# Mutating a nanobody against an HxlR family regulator

The target is an HxlR family transcriptional regulator from Arthrobacter sp. JUb115.

Target sequence: MDEQPPWNVMVASCPSRTSLARIANKWTAMTVIALSKGRLRFGEIRKAVDGITGKVLADTLRDLERDGIVSRTAYDQMPPRVEYELTDLGQTLRQPLEALGQWAETHFTEVETARASYDEKLAAADIAVR

Starting nanobody, numbered sequentially along the chain: QVKLQESGGGLVQPGESLTLSCAVSVRDPDISSMGWYRQAPGKQREMVASIFFFGVKIYLDSVKGRFTVSRDNTKNTVKLQMNSLKPEDTAIYYCNAELRGGGGYIDYWGQGTQVTVSS

Here is the predicted structure of the unmutated complex.
């Protein structure tokens, strides 16, 4: 019969926890989604991922390349052209990251209402302590 | 069956605006992205705008700032607001939807709607 994978994210010493932490990042998620339709240049990714800085995007792409999720191709031409694309491994991340994004979009108002209620309680408690 | 129906094309003058709309008809849809492609005579079909679940939007450089893509997940519709239209925007515009299924993603296409910007 099939055996369980040797890795378990619920085990504190398991290296798979590090991979989970790296991909559970909004910039990583948005970058992976931006590359879903094909290869893009750095500037095109930056435009697609609203609010990301050049430094954060460069770091994100480097980490994703190091993890085998993104591949970088430099074309020998003038001026040099560099493109990024998802690897086959990177394509497997689309579904889980899309699921998280859908949850966030679906529940945005509920979360913001809860945060506002929490902040009101803190403000009222501060006044009462006076 | 997955069906895509475009509407909103037509003939306009330079500088005018159009709104394209597309509805995706499918039982229990699991849509990853929706968008618009265009094809001018003698040219290959090119992506104009795509919108994903995180609100990630990708635009062709020549339309950025003039076109805005949006989607309504409750009605499975995608819209393209096209402002400041130019003669070079003349093309057949195709709705695209990418659905999750069968362990992967499948692209579906509409029949196209003509947009003509007079010179």
């Amino acid at each position: 019969m099939d055996e369980q994978p040797p890795w378990n994210v619920m085990v504190a010493s398991c290296p798979s926890r590090t991979s989970l932490a790296r991909i559970a990042n909004k910039w990583t998620a948005m970058t992976v989604i931006a590359l879903s339709k094909g290869r893009l240049r750095f500037g095109e990714i930056r435009k697609a991922v609203d609010g990301i800085t050049g430094k954060v995007l460069a770091d994100t792409l480097r980490d994703l390349e190091r993890d085998g999720i993104v591949s970088r191709t430099a074309y020998d031409q003038m001026p040099p052209r560099v493109e990024y694309e998802l690897t086959d491994l990177g394509q497997t991340l689309r579904q889980p990251l899309e699921a998280l994004g859908q949850w966030a979009e679906t529940h945005f108002t509920e979360v913001e209402t809860a945060r506002a209620s929490y902040d009101e309680k803190l403000a009222a408690a501060d006044i009462a302590v006076r | 069956q997955v069906k895509l129906q475009e509407s909103g094309g037509g003939l306009v003058q330079p500088g005018e605006s159009l709104t394209l709309s597309c509805a995706v008809s499918v039982r229990d849809p699991d849509i990853s992205s929706m968008g618009w492609y265009r094809q001018a005579p003698g040219k290959q079909r090119e992506m104009v705008a795509s919108i994903f679940f995180f609100g990630v939007k990708i635009y062709l450089d020549s339309v950025k700032g003039r076109f805005t893509v949006s989607r309504d997940n409750t009605k499975n519709t995608v819209k393209l607001q096209m402002n400041s239209l130019k003669p070079e925007d003349t093309a057949i515009y195709y709705c695209n939807a990418e659905l999750r299924g069968g362990g992967g993603y499948i692209d579906y296409w509409g029949q196209g709607t003509q947009v003509t910007v007079s010179s």

Every structure and binding outcome here is computed rather than measured.

## 1. V56T

Predicted binding to the target after V56T: reduced, tentatively. Threonine keeps the branched shape of the binder's CDR2 residue Val56 but swaps a methyl group for a hydroxyl, so the position may prefer a nonpolar side chain. Neither design is placed reliably on the target, and the starting sequence remains the baseline.

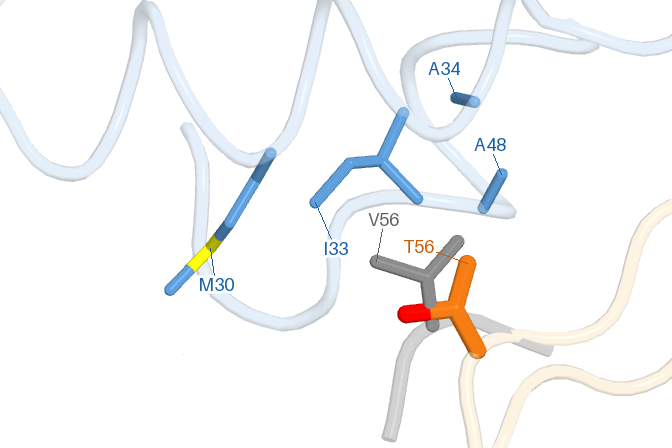
V56T beside target Met30, Ile33, Ala34 and Ala48, with the old side chain gray, the new one orange and target residues blue. Here and below, any dashes link polar atoms that lie close in one sampled model; the description keeps to bonds found in a majority of the models.

## 2. K57W

The modelled interaction between the target and the K57W variant is essentially unaffected. Replacing a flexible, positive CDR2 lysine with a bulky aromatic is a big chemical change, which suggests that this side chain matters little, although the binding geometry is uncertain. The baseline keeps Lys57.

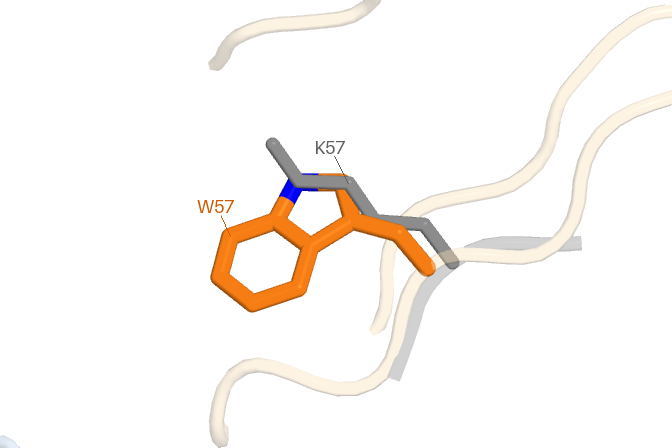
K57W, with no target residue near enough to be drawn.

## 3. Y105N

Should Y105N be adopted, the target is expected to be held more weakly. Asparagine can still form hydrogen bonds, but it lacks the reach and broad ring of the binder's Tyr105 in CDR3. With no dependable model of either complex, no particular lost contact can be blamed. Tyr105 stays.

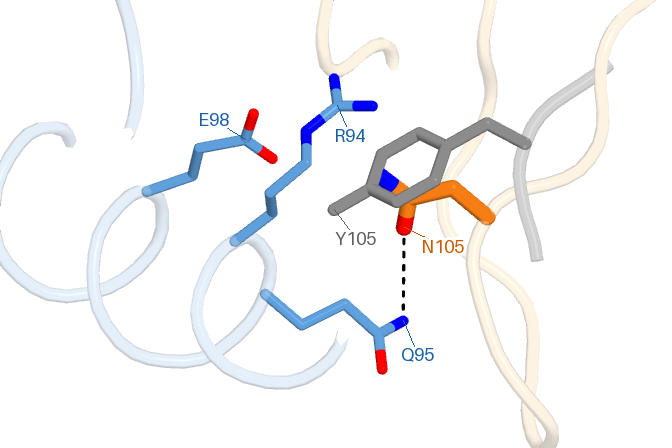
Y105N with target Arg94, Gln95 and Glu98.

## 4. Y105R

The Y105R variant shows reduced predicted binding to the target. Arginine offers the length that asparagine lacks, along with a positive charge, so reach alone seems not to replace the tyrosine. The contacts remain unresolved, and the mutation is dropped.

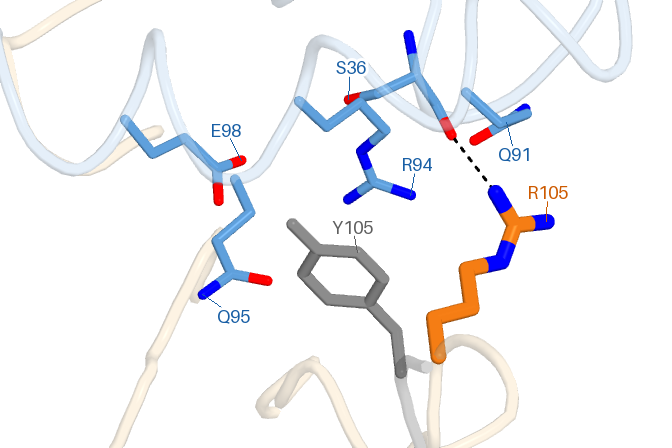
Y105R among target Ser36, Gln91, Arg94, Gln95 and Glu98.

## 5. G55Y

Computed binding to the target after G55Y: reduced, tentatively. Glycine allows backbone turns that other residues adopt poorly, so a tyrosine here may strain or crowd CDR2. The models are too uncertain to confirm either idea, and the binder keeps Gly55.

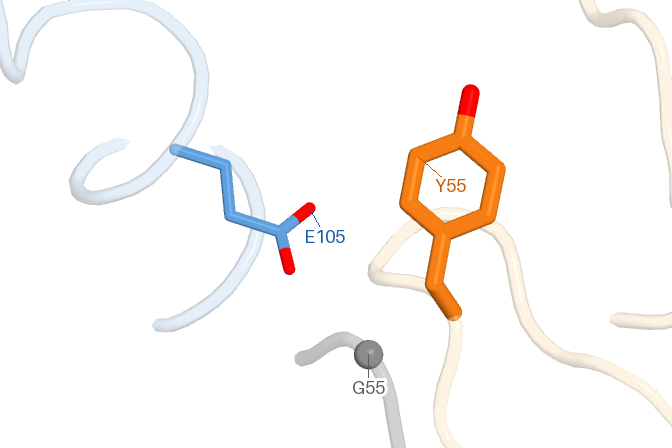
G55Y near target Glu105.

## 6. N96Q

The predicted interaction between the target and the N96Q variant suffers. At the base of CDR3, glutamine carries the same amide as Asn96 on a chain one carbon longer. The placement of that amide may therefore matter, though neither model establishes a partner for it. The baseline is unchanged.

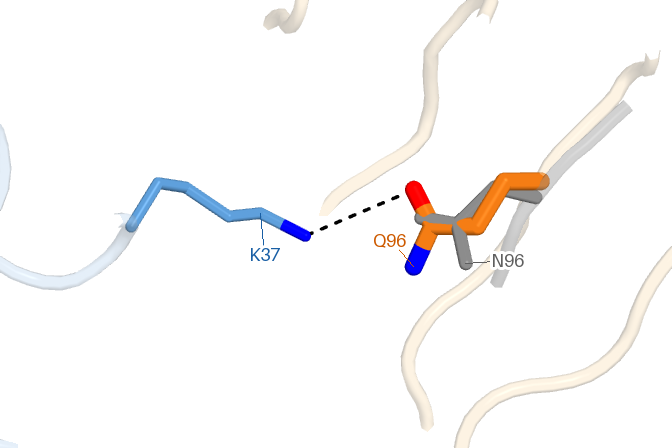
N96Q beside target Lys37.

## 7. S32I

With S32I in place, the target is predicted to be held more weakly. The binder's Ser32 in CDR1 gives up its hydroxyl for a larger, branched hydrocarbon. Either lost hydrogen bonding or added bulk could be responsible, and there is no trustworthy pose to separate them. Ser32 is retained.

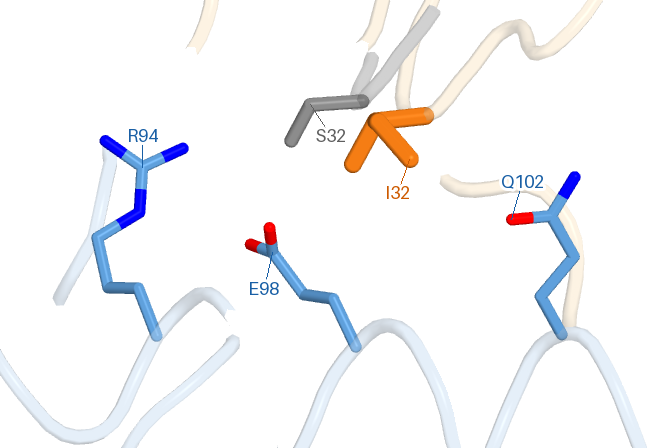
S32I with target Arg94, Glu98 and Gln102.

## 8. S32Q

The S32Q variant shows weaker modelled binding and is set aside. Glutamine is polar, yet like isoleucine it falls short of serine. The contacts are still unclear, but together the two variants suggest that this position needs a small side chain, perhaps the hydroxyl specifically.

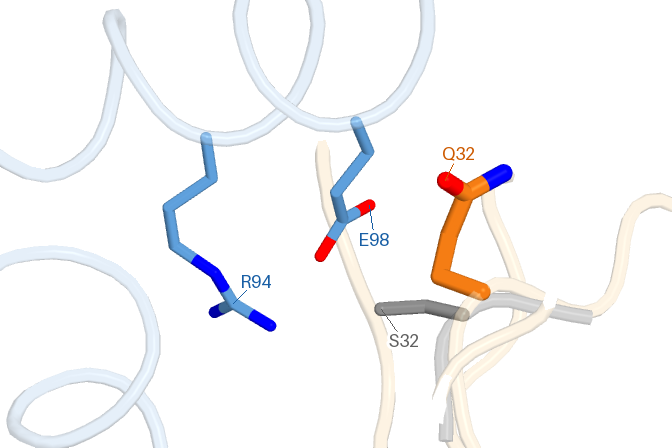
S32Q with target Arg94 and Glu98.

## 9. S33Y

Predicted binding to the target after S33Y: about the same, tentatively. This CDR1 position appears more tolerant of bulk than its neighbor, accepting an aromatic ring for no clear gain or loss. The binder still has no settled position on the target, and the baseline keeps Ser33.

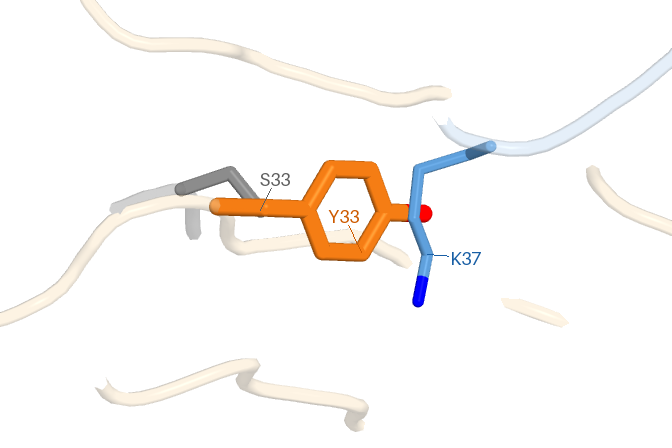
S33Y near target Lys37.

## 10. Y105L

The computed interaction between the target and the Y105L variant weakens. Leucine preserves some of tyrosine's hydrophobic bulk but has neither its flat ring nor its hydroxyl. Greasiness alone seems insufficient at this CDR3 position, although no reliable contacts are available to show why. The mutation is not kept.

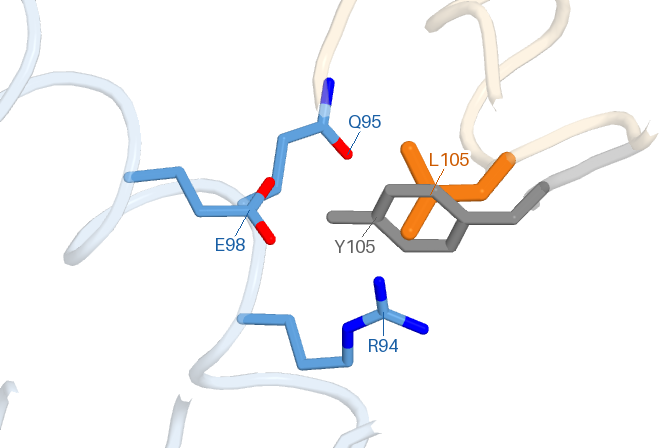
Y105L with target Arg94, Gln95 and Glu98.

## 11. Y105K

Should Y105K be adopted, the predicted hold on the target loosens. Lysine is long and positive like arginine, and it too leaves the complex poorly defined. Polar, aliphatic and positive replacements all do worse, which points to a need for tyrosine's ring, its hydroxyl or both. The starting sequence is still the baseline.

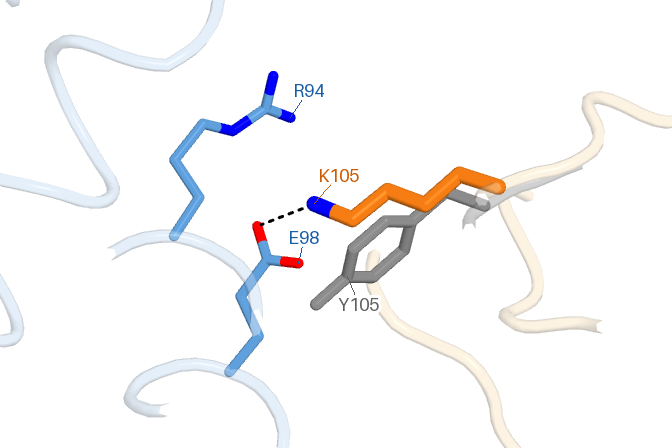
Y105K with target Arg94 and Glu98, the old binder laid onto the new pose.

## 12. I58L

The I58L variant shows improved predicted binding to the target. This CDR2 mutation only moves a branch one carbon farther from the backbone, yet the binder now takes up a well-defined position, with Leu58 resting against target Lys37 and Ala48.

A nonpolar side chain suits both the methyl group of alanine and the hydrocarbon stem of lysine. Leucine's shape may fit that surface better, though there are no reliable Ile58 contacts for comparison. I58L becomes the baseline.

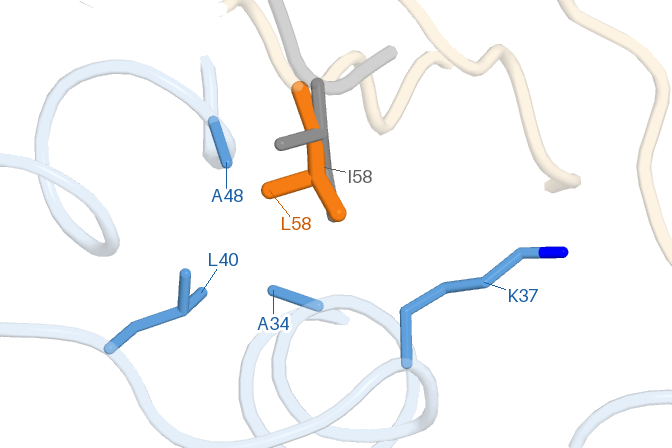
I58L among target Ala34, Lys37, Leu40 and Ala48.

## 13. G101F

Modelled binding to the target after G101F: improved. Neither glycine nor phenylalanine at this CDR3 position touches the target consistently. Elsewhere, target Lys37 loses a hydrogen bond from binder Ser33 and a salt bridge with binder Glu98.

These contacts do not explain the gain. Replacing glycine might restrict the loop in a useful way, but that is conjecture. The baseline is now I58L+G101F.

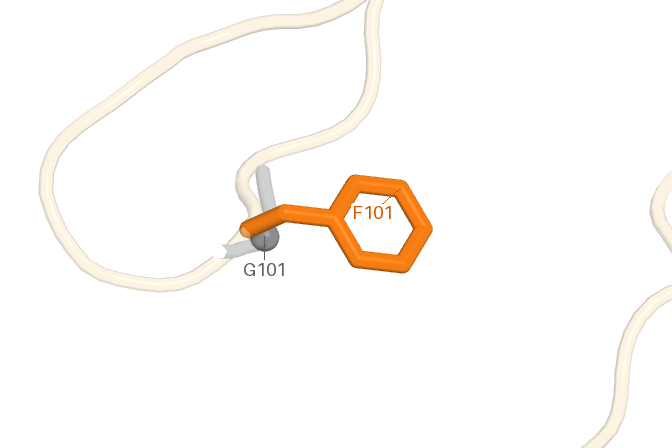
G101F, with no target residue close enough to appear.

## 14. R100D

The predicted interaction between the target and the R100D variant suffers severely. In the baseline, Arg100 of CDR3 lies against target Gln95 and forms a salt bridge with target Glu98. With aspartate there, the binder can no longer be placed with confidence.

Aspartate is much shorter and reverses the charge, so it probably gives up the packing and turns attraction to the glutamate into repulsion. The baseline remains I58L+G101F.

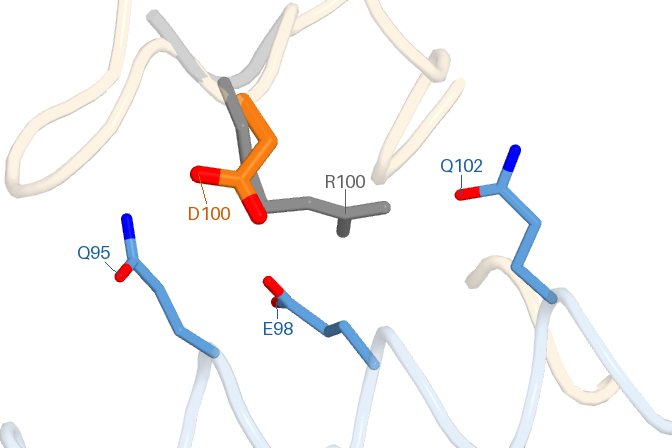
R100D laid onto the earlier design's pose, with target Gln95, Glu98 and Gln102.

## 15. F53V

Should F53V be adopted, the target is expected to be held more tightly. In CDR2, Phe53 lies against target Glu98, Gly101, Gln102 and Glu105. The smaller Val53 keeps Glu98 and Gly101, leaves the other two and picks up target Ile33.

Other binder residues gain contacts as well. The backbones of Ile31 and Phe54 form hydrogen bonds to target Gln102 and Glu105 respectively, and Phe52 meets target Ser36. Since the new hydrogen bonds go to the very residues the ring used to touch, removing it plausibly lets the loops settle closer. F53V is carried forward.

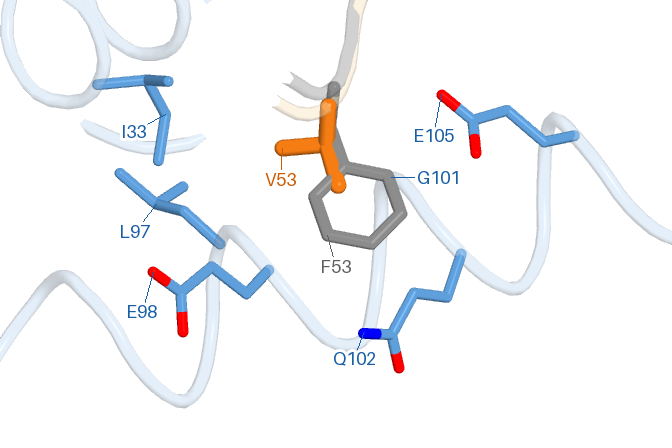
F53V among target Ile33, Leu97, Glu98, Gly101, Gln102 and Glu105.

## What this target wants from a binder

The best design is F53V+I58L+G101F, with far better predicted binding than the start and a confidently modelled interface.

Final sequence: QVKLQESGGGLVQPGESLTLSCAVSVRDPDISSMGWYRQAPGKQREMVASIFVFGVKLYLDSVKGRFTVSRDNTKNTVKLQMNSLKPEDTAIYYCNAELRFGGGYIDYWGQGTQVTVSS

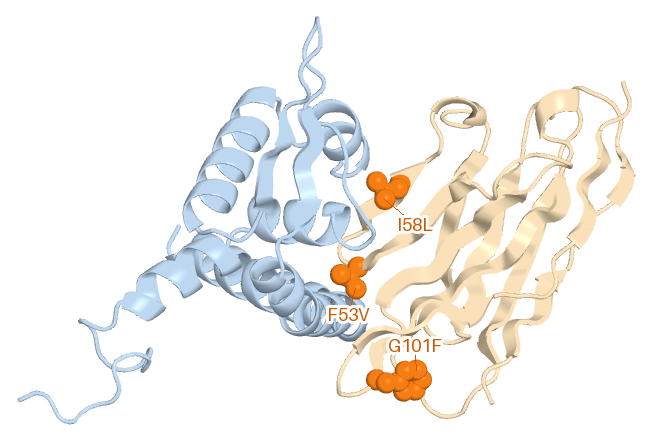
The final complex, with the target pale blue, the binder pale orange and the side chains of F53V+I58L+G101F as orange spheres.

The predictions favor a hydrophobic CDR2 gathered around target Ile33, which binder Phe52, Val53, Phe54 and Val56 all touch. Phe54 also covers target Ala29, Met30, Leu100 and Gly101. Val56 meets target Met30, Ala34 and Ala48, a nonpolar setting that may explain why threonine does worse. Shape counts too: valine is preferred to phenylalanine at 53, and leucine to isoleucine at 58, where the final contact is with target Ala48.

Around this patch, the models favor complementary charges. Binder Arg100 pairs with target Glu98, binder Glu98 with target Arg94, and binder Asp107 with target Lys37. From the framework, Arg71 and Asp61 pair with target Glu105 and Lys47, although Asp61 also sits near the like-charged target Glu44. Of these binder positions, only 100 is tested by mutation.

The final model also suggests why the binder's Tyr105, Ser32 and Asn96 resist replacement. Tyr105 lies against target Arg94 and Glu98 while hydrogen bonding to that glutamate and the backbone of Gln95. Ser32 hydrogen bonds to target Arg94 and Glu98, and Asn96 to target Lys37.

The predictions therefore favor tyrosine at 105, short polar side chains at 32 and 96, arginine at 100 and, for unclear reasons, phenylalanine at 101. They disfavor tyrosine in place of Gly55, added polarity at 56, larger side chains at 32 and 96, and above all a negative charge at 100.